The target is a 4-oxalocrotonate tautomerase-like domain-containing protein from Microbacteriaceae.

Target sequence: MPLVNVKLFEHRLREDPELAKRLAVAIDEVVAEHCTAPGGKRPDTWVTVEGVPREQWTFNGETR

Starting antibody Fv, with the heavy and light chains each numbered sequentially: VH: EVQLLESGPGLVKPSQTLSLTCTVSGGSVSESFNYYSWIRQHPGKGLEWIGYIASTGNIQYNPSLKSRVAMSVDTSKNQFSLTLSSVTAADTAVYYCARQNIANLEKEIWGQGTLVTVSS VL: DIQMTQSPSSLSASVGDRVTIACRASQSINSYLNWYQQKPGKAPKLLIYAASLLGSGVPSRFSGSGSGTDFTLTISSVRPEDFATYFCQQTYSRIRTFGQGTKVDIK

The predicted pose of the binder on its target:
């Protein structure tokens, strides 16, 4: 059972209430294309989309 | 803007092979995450899915047509193609090509369709 | 094969009416259901994907609902440009299938 975790800036989820659903559905289809079992049945797939506050991100120690 | 256009003969004789090509413009057939599909519509009837070829090379065909159908992609000509062998009058239809980007499902691109008549 | 059955086969509506079209799958397809609009002489246009998400550039008067086997396309207030034939399609299976279509005519 595939599991895909997505973390992105929290405000993106707040500013676009349907973003998590659109993103999860697209990822689910990509997983199905690459991970479909013999006989053509798509895998049961978990996709989670998590907003992380911008101030809790750093790149090479710097907040951006 | 990506556009698709079907091309091929409008008239095919029974027992021959129907060959259609879909030309992609405004984009590349080599882009990842695409399904390149063929769909047909018999006169006065609904839509029948024929199959797709994915950017990965994976192919799926309608089981009712699987023994007679083949699909391919030609990256040098920016085209994808359909052949249907041993045609009969029952294969008379409007044939559509379509592209779905599976990373961006809200948008599908369809050609305008081309009528193929199978007749003596 | 997953069979998709639409009802009704046709209906008549006046401008401003609320229109609903049903689509039933022969087995559960979760939410892997698209809706298409087709006008005479034109290619189908995607309206709804994943049962409820609007296609690109589709007016908000169109909505989709359902999961499992029973799905509905709704036009909240029909406009002259909405008189067309509507098709559902399941995308759960890699072998796609369309419903037979529902023709919406002006009354």
């Amino acid at each position: 059972m595939p599991l895909v975790n997505v973390k992105l800036f929290e405000h993106r989820l707040r500013e676009d209430p349907e973003l998590a659903k659109r993103l999860a559905v697209a990822i689910d289809e990509v997983v199905a294309e690459h991970c479909t079992a013999p006989g053509g049945k798509r895998p049961d797939t978990w996709v989670t989309v998590e907003g992380v506050p911008r101030e809790q991100w750093t790149f090479n120690g710097e907040t951006r | 803007e990506v556009q698709l256009l079907e091309s091929g003969p409008g008239l095919v004789k029974p027992s021959q092979t129907l060959s259609l090509t879909c030309t992609v413009s405004g984009g590349s057939v080599s882009e990842s995450f695409n399904y390149y599909s063929w769909i047909r519509q018999h006169p006065g009837k609904g839509l029948e899915w024929i199959g797709y070829i994915a950017s990965t090379g994976n192919i799926q065909y309608n089981p009712s047509l699987k023994s007679r159908v083949a699909m391919s992609v030609d990256t040098s000509k920016n085209q994808f193609s359909l052949t249907l062998s041993s045609v009969t009058a029952a294969d008379t239809a409007v044939y559509y090509c379509a592209r779905q980007n599976i990373a961006n499902l809200e948008k599908e691109i369809w050609g305008q369709g081309t009528l193929v008549t199978v007749s003596s | 094969d997953i069979q998709m059955t639409q009802s009704p086969s046709s209906l008549s509506a006046s401008v401003g009416d609320r229109v609903t079209i049903a689509c039933r799958a022969s087995q559960s397809i979760n939410s892997y259901l698209n809706w298409y609009q087709q006008k005479p002489g034109k290619a189908p246009k995607l309206l709804i994907y994943a049962a409820s998400l609007l296609g690109s550039g589709v007016p908000s008067r169109f909505s989709g609902s359902g999961s499992g086997t029973d799905f509905t396309l709704t036009i909240s207030s029909v406009r002259p440009e909405d008189f067309a034939t509507y098709f559902c399609q399941q995308t759960y299976s890699r072998i796609r299938t369309f419903g037979q279509g529902t023709k919406v005519d002006i009354k």

All structures and effects described here are computed predictions that have not been verified by measurement.

## Variant 1: light 92

The edit is Y to N at position 92 of the light chain, in CDR-L3. Y92 lies against R42, in a target loop, and hydrogen-bonds to it through its own backbone. The predicted effect on binding is neutral, so the starting design remains the template, the best design so far and the one that receives the next edit. N92 gives up the packing but keeps the hydrogen bond, which needs no particular side chain. The ring appears to add little.

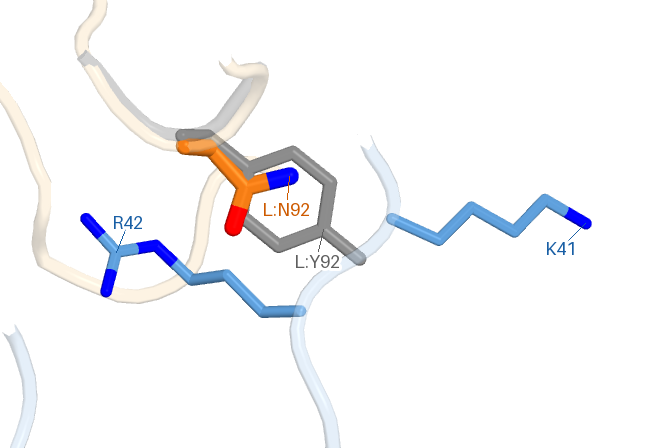
Light Y to N at position 92, with the old side chain in gray, the new one in orange and target K41 and R42 in blue. The close-ups each come from a single predicted structure, whose polar contacts are dashed; the description keeps to bonds found in a majority of the models.

## Variant 2: heavy 35

The edit is Y to F at heavy position 35, in CDR-H1. Y35 hydrogen-bonds to E29 and E33, one turn apart on a target helix, and also packs against E33. Computed binding is essentially unaltered, and the template is kept. Phenylalanine lacks the tyrosine hydroxyl, but the model cannot place F35 reliably, so it is unclear what, if anything, replaces the hydrogen bonds.

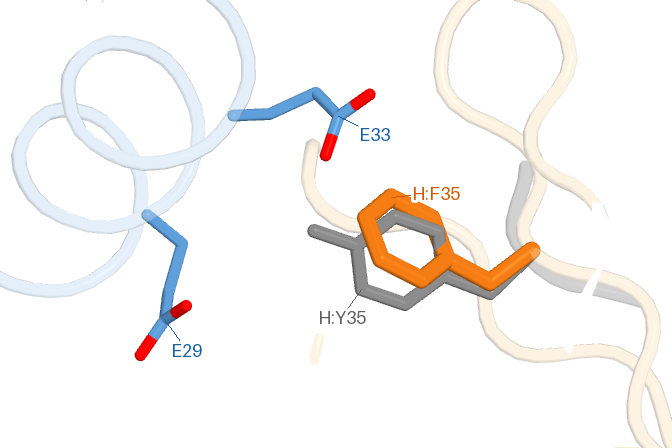
Heavy Y to F at position 35, with target E29 and E33.

## Variant 3: heavy 35 and light 96

This variant combines Y to E at heavy position 35 with R to F at light position 96, in CDR-L3. Heavy Y35 bonds to target E29 and E33, while light R96 forms a salt bridge with E29. With these edits, the binder likely ranks alongside the template, and neither is retained. Heavy E35 puts a negative charge near target E33, and light F96 makes no lasting contact. However, heavy Y52 gains a hydrogen bond to E33 and light R94 a salt bridge with E29, which may offset both apparent drawbacks.

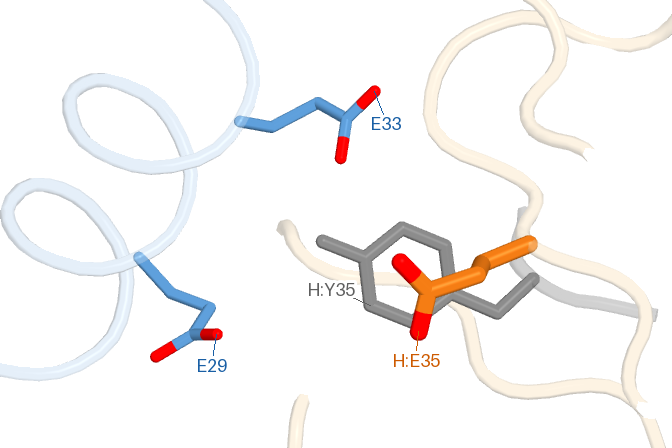
Heavy Y to E at position 35, with target E29 and E33.

## Variant 4: heavy 52 and light 53

The edits are Y to W at heavy position 52, in CDR-H2, and L to W at light position 53, in CDR-L2. Heavy Y52 only grazes target E33, and light L53 rests on K21 and R22 of the target helix. In this variant, the modeled association is weaker than in the template, and both edits are dropped. Neither tryptophan has a well-defined placement. Their bulk may be hard to accommodate, but the loss cannot be assigned to either one.

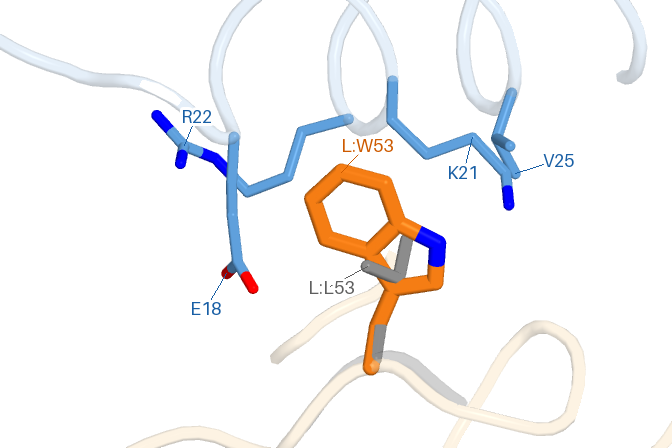
Light L to W at position 53, with the variant laid onto the earlier design's pose and target E18, K21, R22 and V25 shown.

## Variant 5: heavy 58

The edit is N to R at heavy position 58, in CDR-H2, where the asparagine hydrogen-bonds to target E33. According to the structural model, it increases binding, and this variant becomes the template. R58 packs along E33, forms a salt bridge with its carboxylate and hydrogen-bonds to its backbone. The gain probably comes from a long, positively charged side chain that can engage both the charge and the main chain of this glutamate.

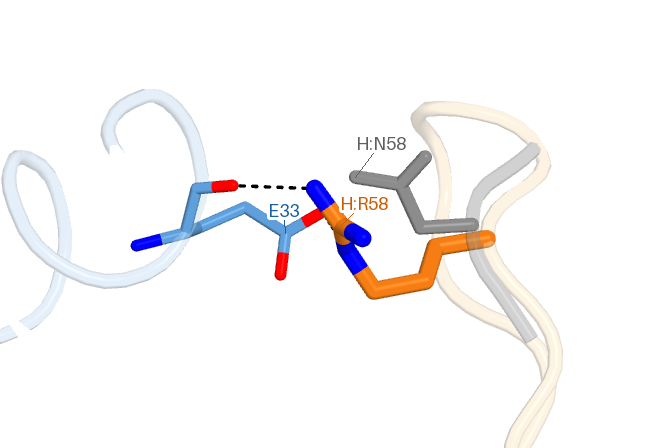
Heavy N to R at position 58, with target E33.

## Variant 6: light 32

The edit is Y to D at light position 32, in CDR-L1. Y32 hydrogen-bonds to target D28 and packs against both D28 and R42. When the edit is modeled, the complex is destabilized, so Y32 stays. The position of D32 is uncertain. Aspartate could in principle pair with R42, but it removes the aromatic surface and the hydroxyl donor and may be repelled by D28, any of which could explain the loss.

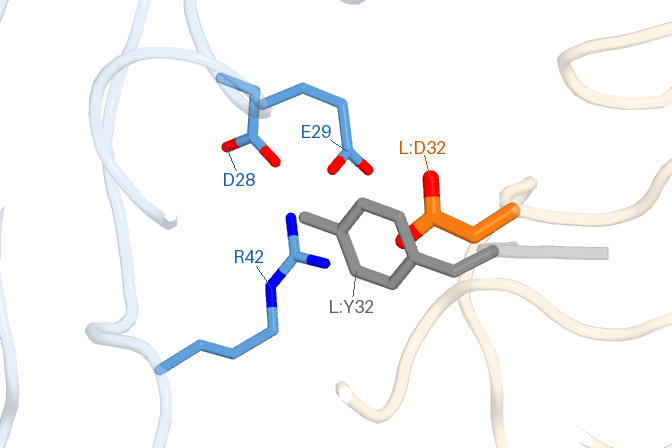
Light Y to D at position 32, with target D28, E29 and R42.

## Variant 7: heavy 35

The edit is Y to R at heavy position 35. In the current template, Y35 packs against target E33 and hydrogen-bonds to it. The predicted effect on binding is positive, and the edit joins heavy R58 in the new template. R35 lies against E29 and forms salt bridges with both E29 and E33, while heavy T56 gains packing on target H34. Since the earlier F and E variants changed little, the benefit likely comes from adding a positive charge that spans the glutamates, with the tyrosine itself being dispensable.

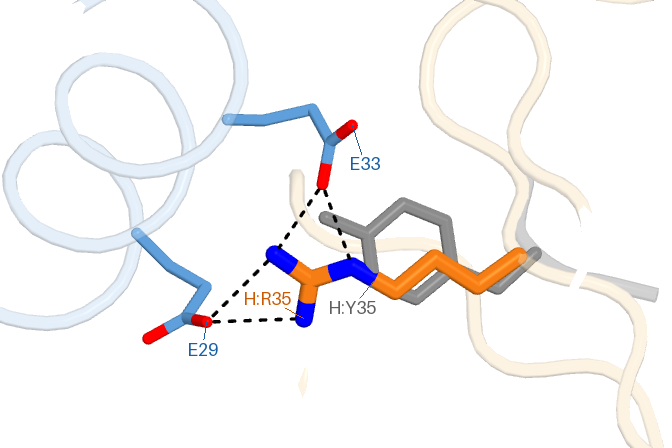
Heavy Y to R at position 35, with target E29 and E33.

## Variant 8: heavy 58 and light 94

This variant pairs R to S at heavy position 58 with R to N at light position 94, in CDR-L3. Heavy R58 holds target E33 by its charge and backbone. Light R94 hydrogen-bonds to the backbone of target A32 and C35, and to T36, where the helix gives way to a loop. The computed result is weaker binding, and both arginines are kept. Heavy S58 scarcely reaches E33, and light N94 bonds to the backbone of target G40 instead of its former partners. Reduced reach and lost charge are plausible causes, although the two edits cannot be separated here.

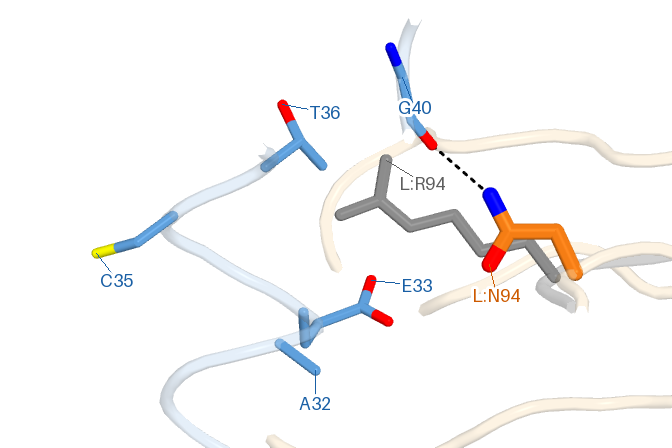
Light R to N at position 94, with target A32, E33, C35, T36 and G40.

## Variant 9: heavy 52

The edit is Y to K at heavy position 52, where the tyrosine makes only marginal contact with target E33. With this edit, the binder likely ranks far below the template, which is unchanged. K52 has no dependable modeled position, and the contacts do not explain so large a loss. The ring may support neighboring binder residues, or a lysine may be repelled by heavy R35 and R58. Positive charge near E33 is evidently not always favored.

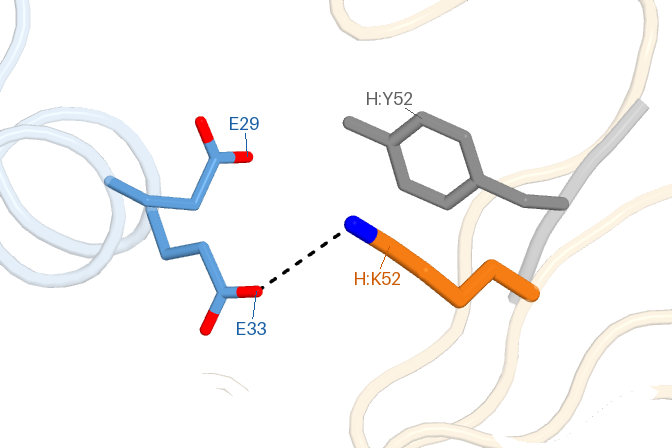
Heavy Y to K at position 52, with target E29 and E33.

## Variant 10: light 49

The edit is Y to D at light position 49, a framework site that packs against target V25. In this variant, the predicted association is weaker than in the template, and Y49 is retained. D49 forms a salt bridge with target R22, as does heavy E106, and the backbone of light L54 also bonds to R22. Meanwhile, heavy L105 loses its packing on V25, heavy T56 its packing on E33, and light S52 its hydrogen bond to K21. The new charge pairs apparently fail to repay these losses, particularly the nonpolar cover over V25.

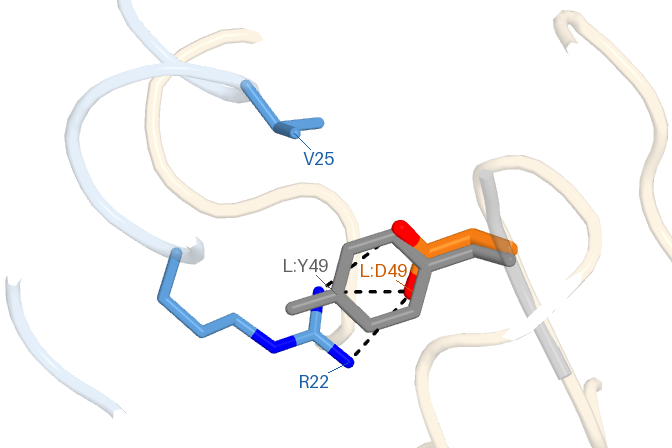
Light Y to D at position 49, with target R22 and V25.

## Variant 11: heavy 102 and 105

Both edits lie in CDR-H3: I to F at heavy position 102 and L to Y at heavy position 105. I102 packs against target E29, V30 and E33, and L105 against V25 and E29. According to the structural model, the pair leaves binding about the same, and it is not adopted. F102 keeps the partners of the isoleucine, while Y105 adds a hydrogen bond to E29 but leaves V25. Heavy Y52 gains a hydrogen bond to E33, and heavy A54 packs against it. Aromatic rings seem tolerated here, with gains and losses perhaps canceling.

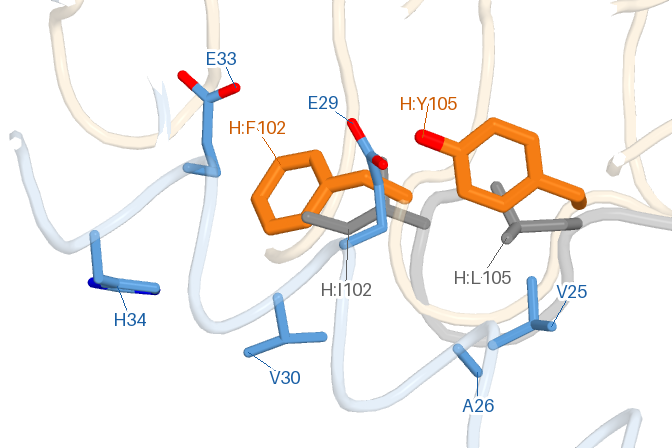
Heavy I to F at position 102 and L to Y at position 105, with target V25, A26, E29, V30, E33 and H34.

## Variant 12: heavy 56 and 102

The edits are T to H at heavy position 56, in CDR-H2, and I to L at heavy position 102. T56 hydrogen-bonds to target E33 and packs against E33 and H34, while I102 contacts E29, V30 and E33. When the pair is modeled, the complex is stabilized, and both edits enter the template. H56 keeps the interactions of the threonine, and L102 stays on V30 and E33 but releases E29. Heavy R35 and Y52 now pack against E33, and Y52 also hydrogen-bonds to it. A closer fit around this glutamate may explain the gain, though neither edit can be credited alone.

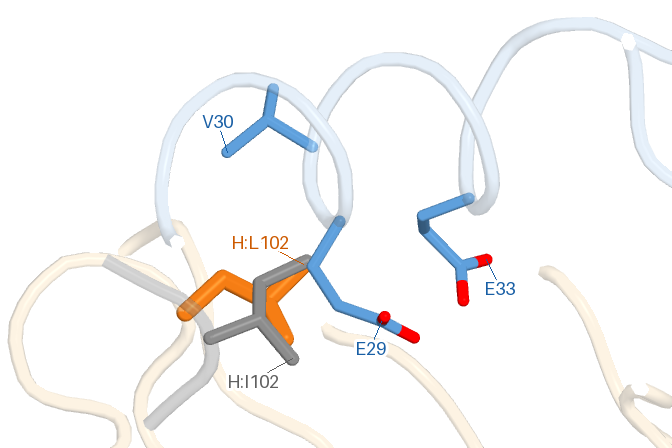
Heavy I to L at position 102, with target E29, V30 and E33.

## Variant 13: light 52

The edit is S to D at light position 52, in CDR-L2, where the serine just brushes target K21. The predicted effect on binding is neutral, and the template stands. D52 does form a salt bridge with K21. A pair involving a flexible lysine at the edge of the interface may gain little over leaving both charges in water.

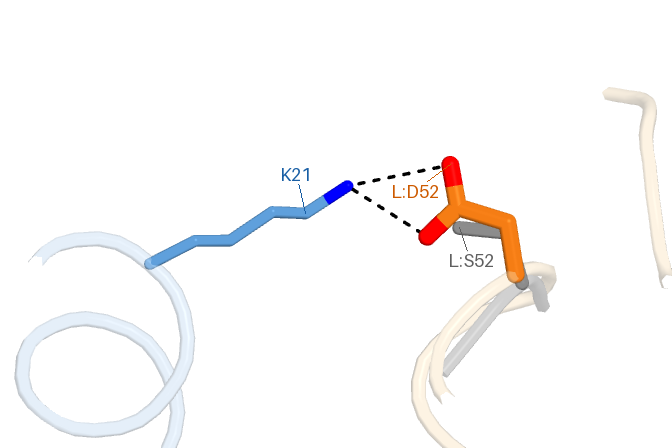
Light S to D at position 52, with target K21.

## Variant 14: heavy 58

The edit is R to I at heavy position 58. R58 forms a salt bridge with target E33 and a hydrogen bond to its backbone. Computed binding is weaker, so the arginine stays. I58 can make neither interaction and hardly meets E33. Heavy R35 also loses its packing on E33, and light R94 its hydrogen bonds to the C35 backbone and T36. Consistent with the N and S variants, this site seems to need the reach and charge of arginine, which may also steady neighboring contacts.

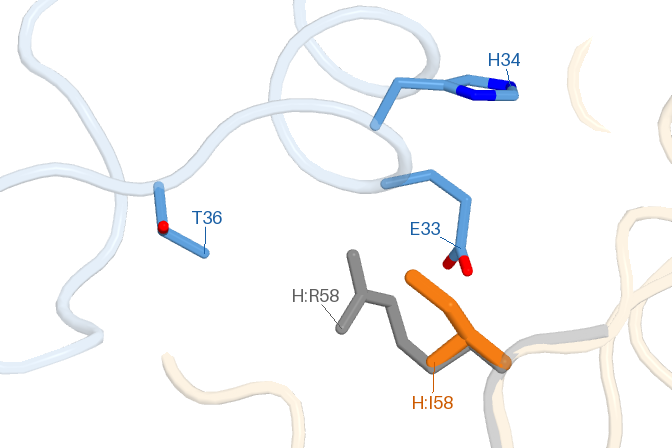
Heavy R to I at position 58, with target E33, H34 and T36.

## Variant 15: light 92

The edit is Y to N at light position 92, now in a template where Y92 packs against target R42 without the backbone hydrogen bond. With this edit, the binder likely ranks alongside the template, and Y92 is left in place. N92 makes only slight contact with R42. As in variant 1, this packing appears to contribute little.

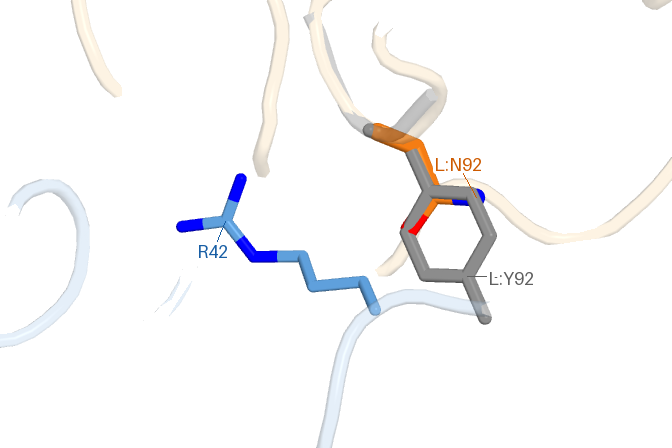
Light Y to N at position 92, with target R42.

## Final design and target preferences

The best design is variant 12, which is predicted to bind far better than the starting design, with moderate confidence in the modeled interface. Its light chain is unchanged, and its heavy chain carries Y to R at position 35, T to H at position 56, N to R at position 58 and I to L at position 102.

Final sequence: VH: EVQLLESGPGLVKPSQTLSLTCTVSGGSVSESFNRYSWIRQHPGKGLEWIGYIASHGRIQYNPSLKSRVAMSVDTSKNQFSLTLSSVTAADTAVYYCARQNLANLEKEIWGQGTLVTVSS VL: DIQMTQSPSSLSASVGDRVTIACRASQSINSYLNWYQQKPGKAPKLLIYAASLLGSGVPSRFSGSGSGTDFTLTISSVRPEDFATYFCQQTYSRIRTFGQGTKVDIK

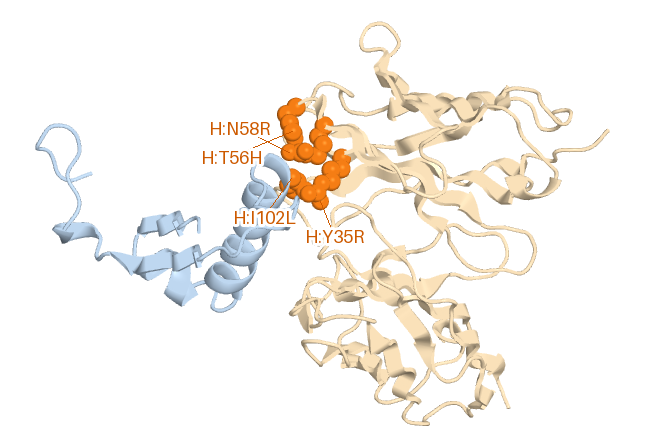
The whole final complex, with the target in pale blue, the binder in pale orange and the side chains that differ from the start as orange spheres.

The predictions favor a binder centered on target E29 and E33. Arginines at heavy 35 and 58 give the clearest gains, supported by tyrosine at heavy 52 and by histidine at heavy 56, which was tested only together with leucine at heavy 102. Light R94 bonds to the end of the target helix and the following loop. Light R96 pairs with E29, although a variant lacking it held level.

Along the same helix, the predictions favor nonpolar contact: heavy F33 and L102 on target V30, and heavy L105 with light Y49, A50 and L53 on V25. Light Y32 supplies a ring and a hydrogen-bond donor at target D28 and R42, whereas light 92 tolerates asparagine.

The model disfavors lysine at heavy 52 most strongly. It also disfavors replacing heavy R58 with a shorter, uncharged residue, putting aspartate at light 32 or 49, and placing tryptophans together at heavy 52 and light 53. New salt bridges to target K21 or R22 bring no predicted gain, so charge complementarity appears most useful at the glutamates, with the surrounding packing preserved.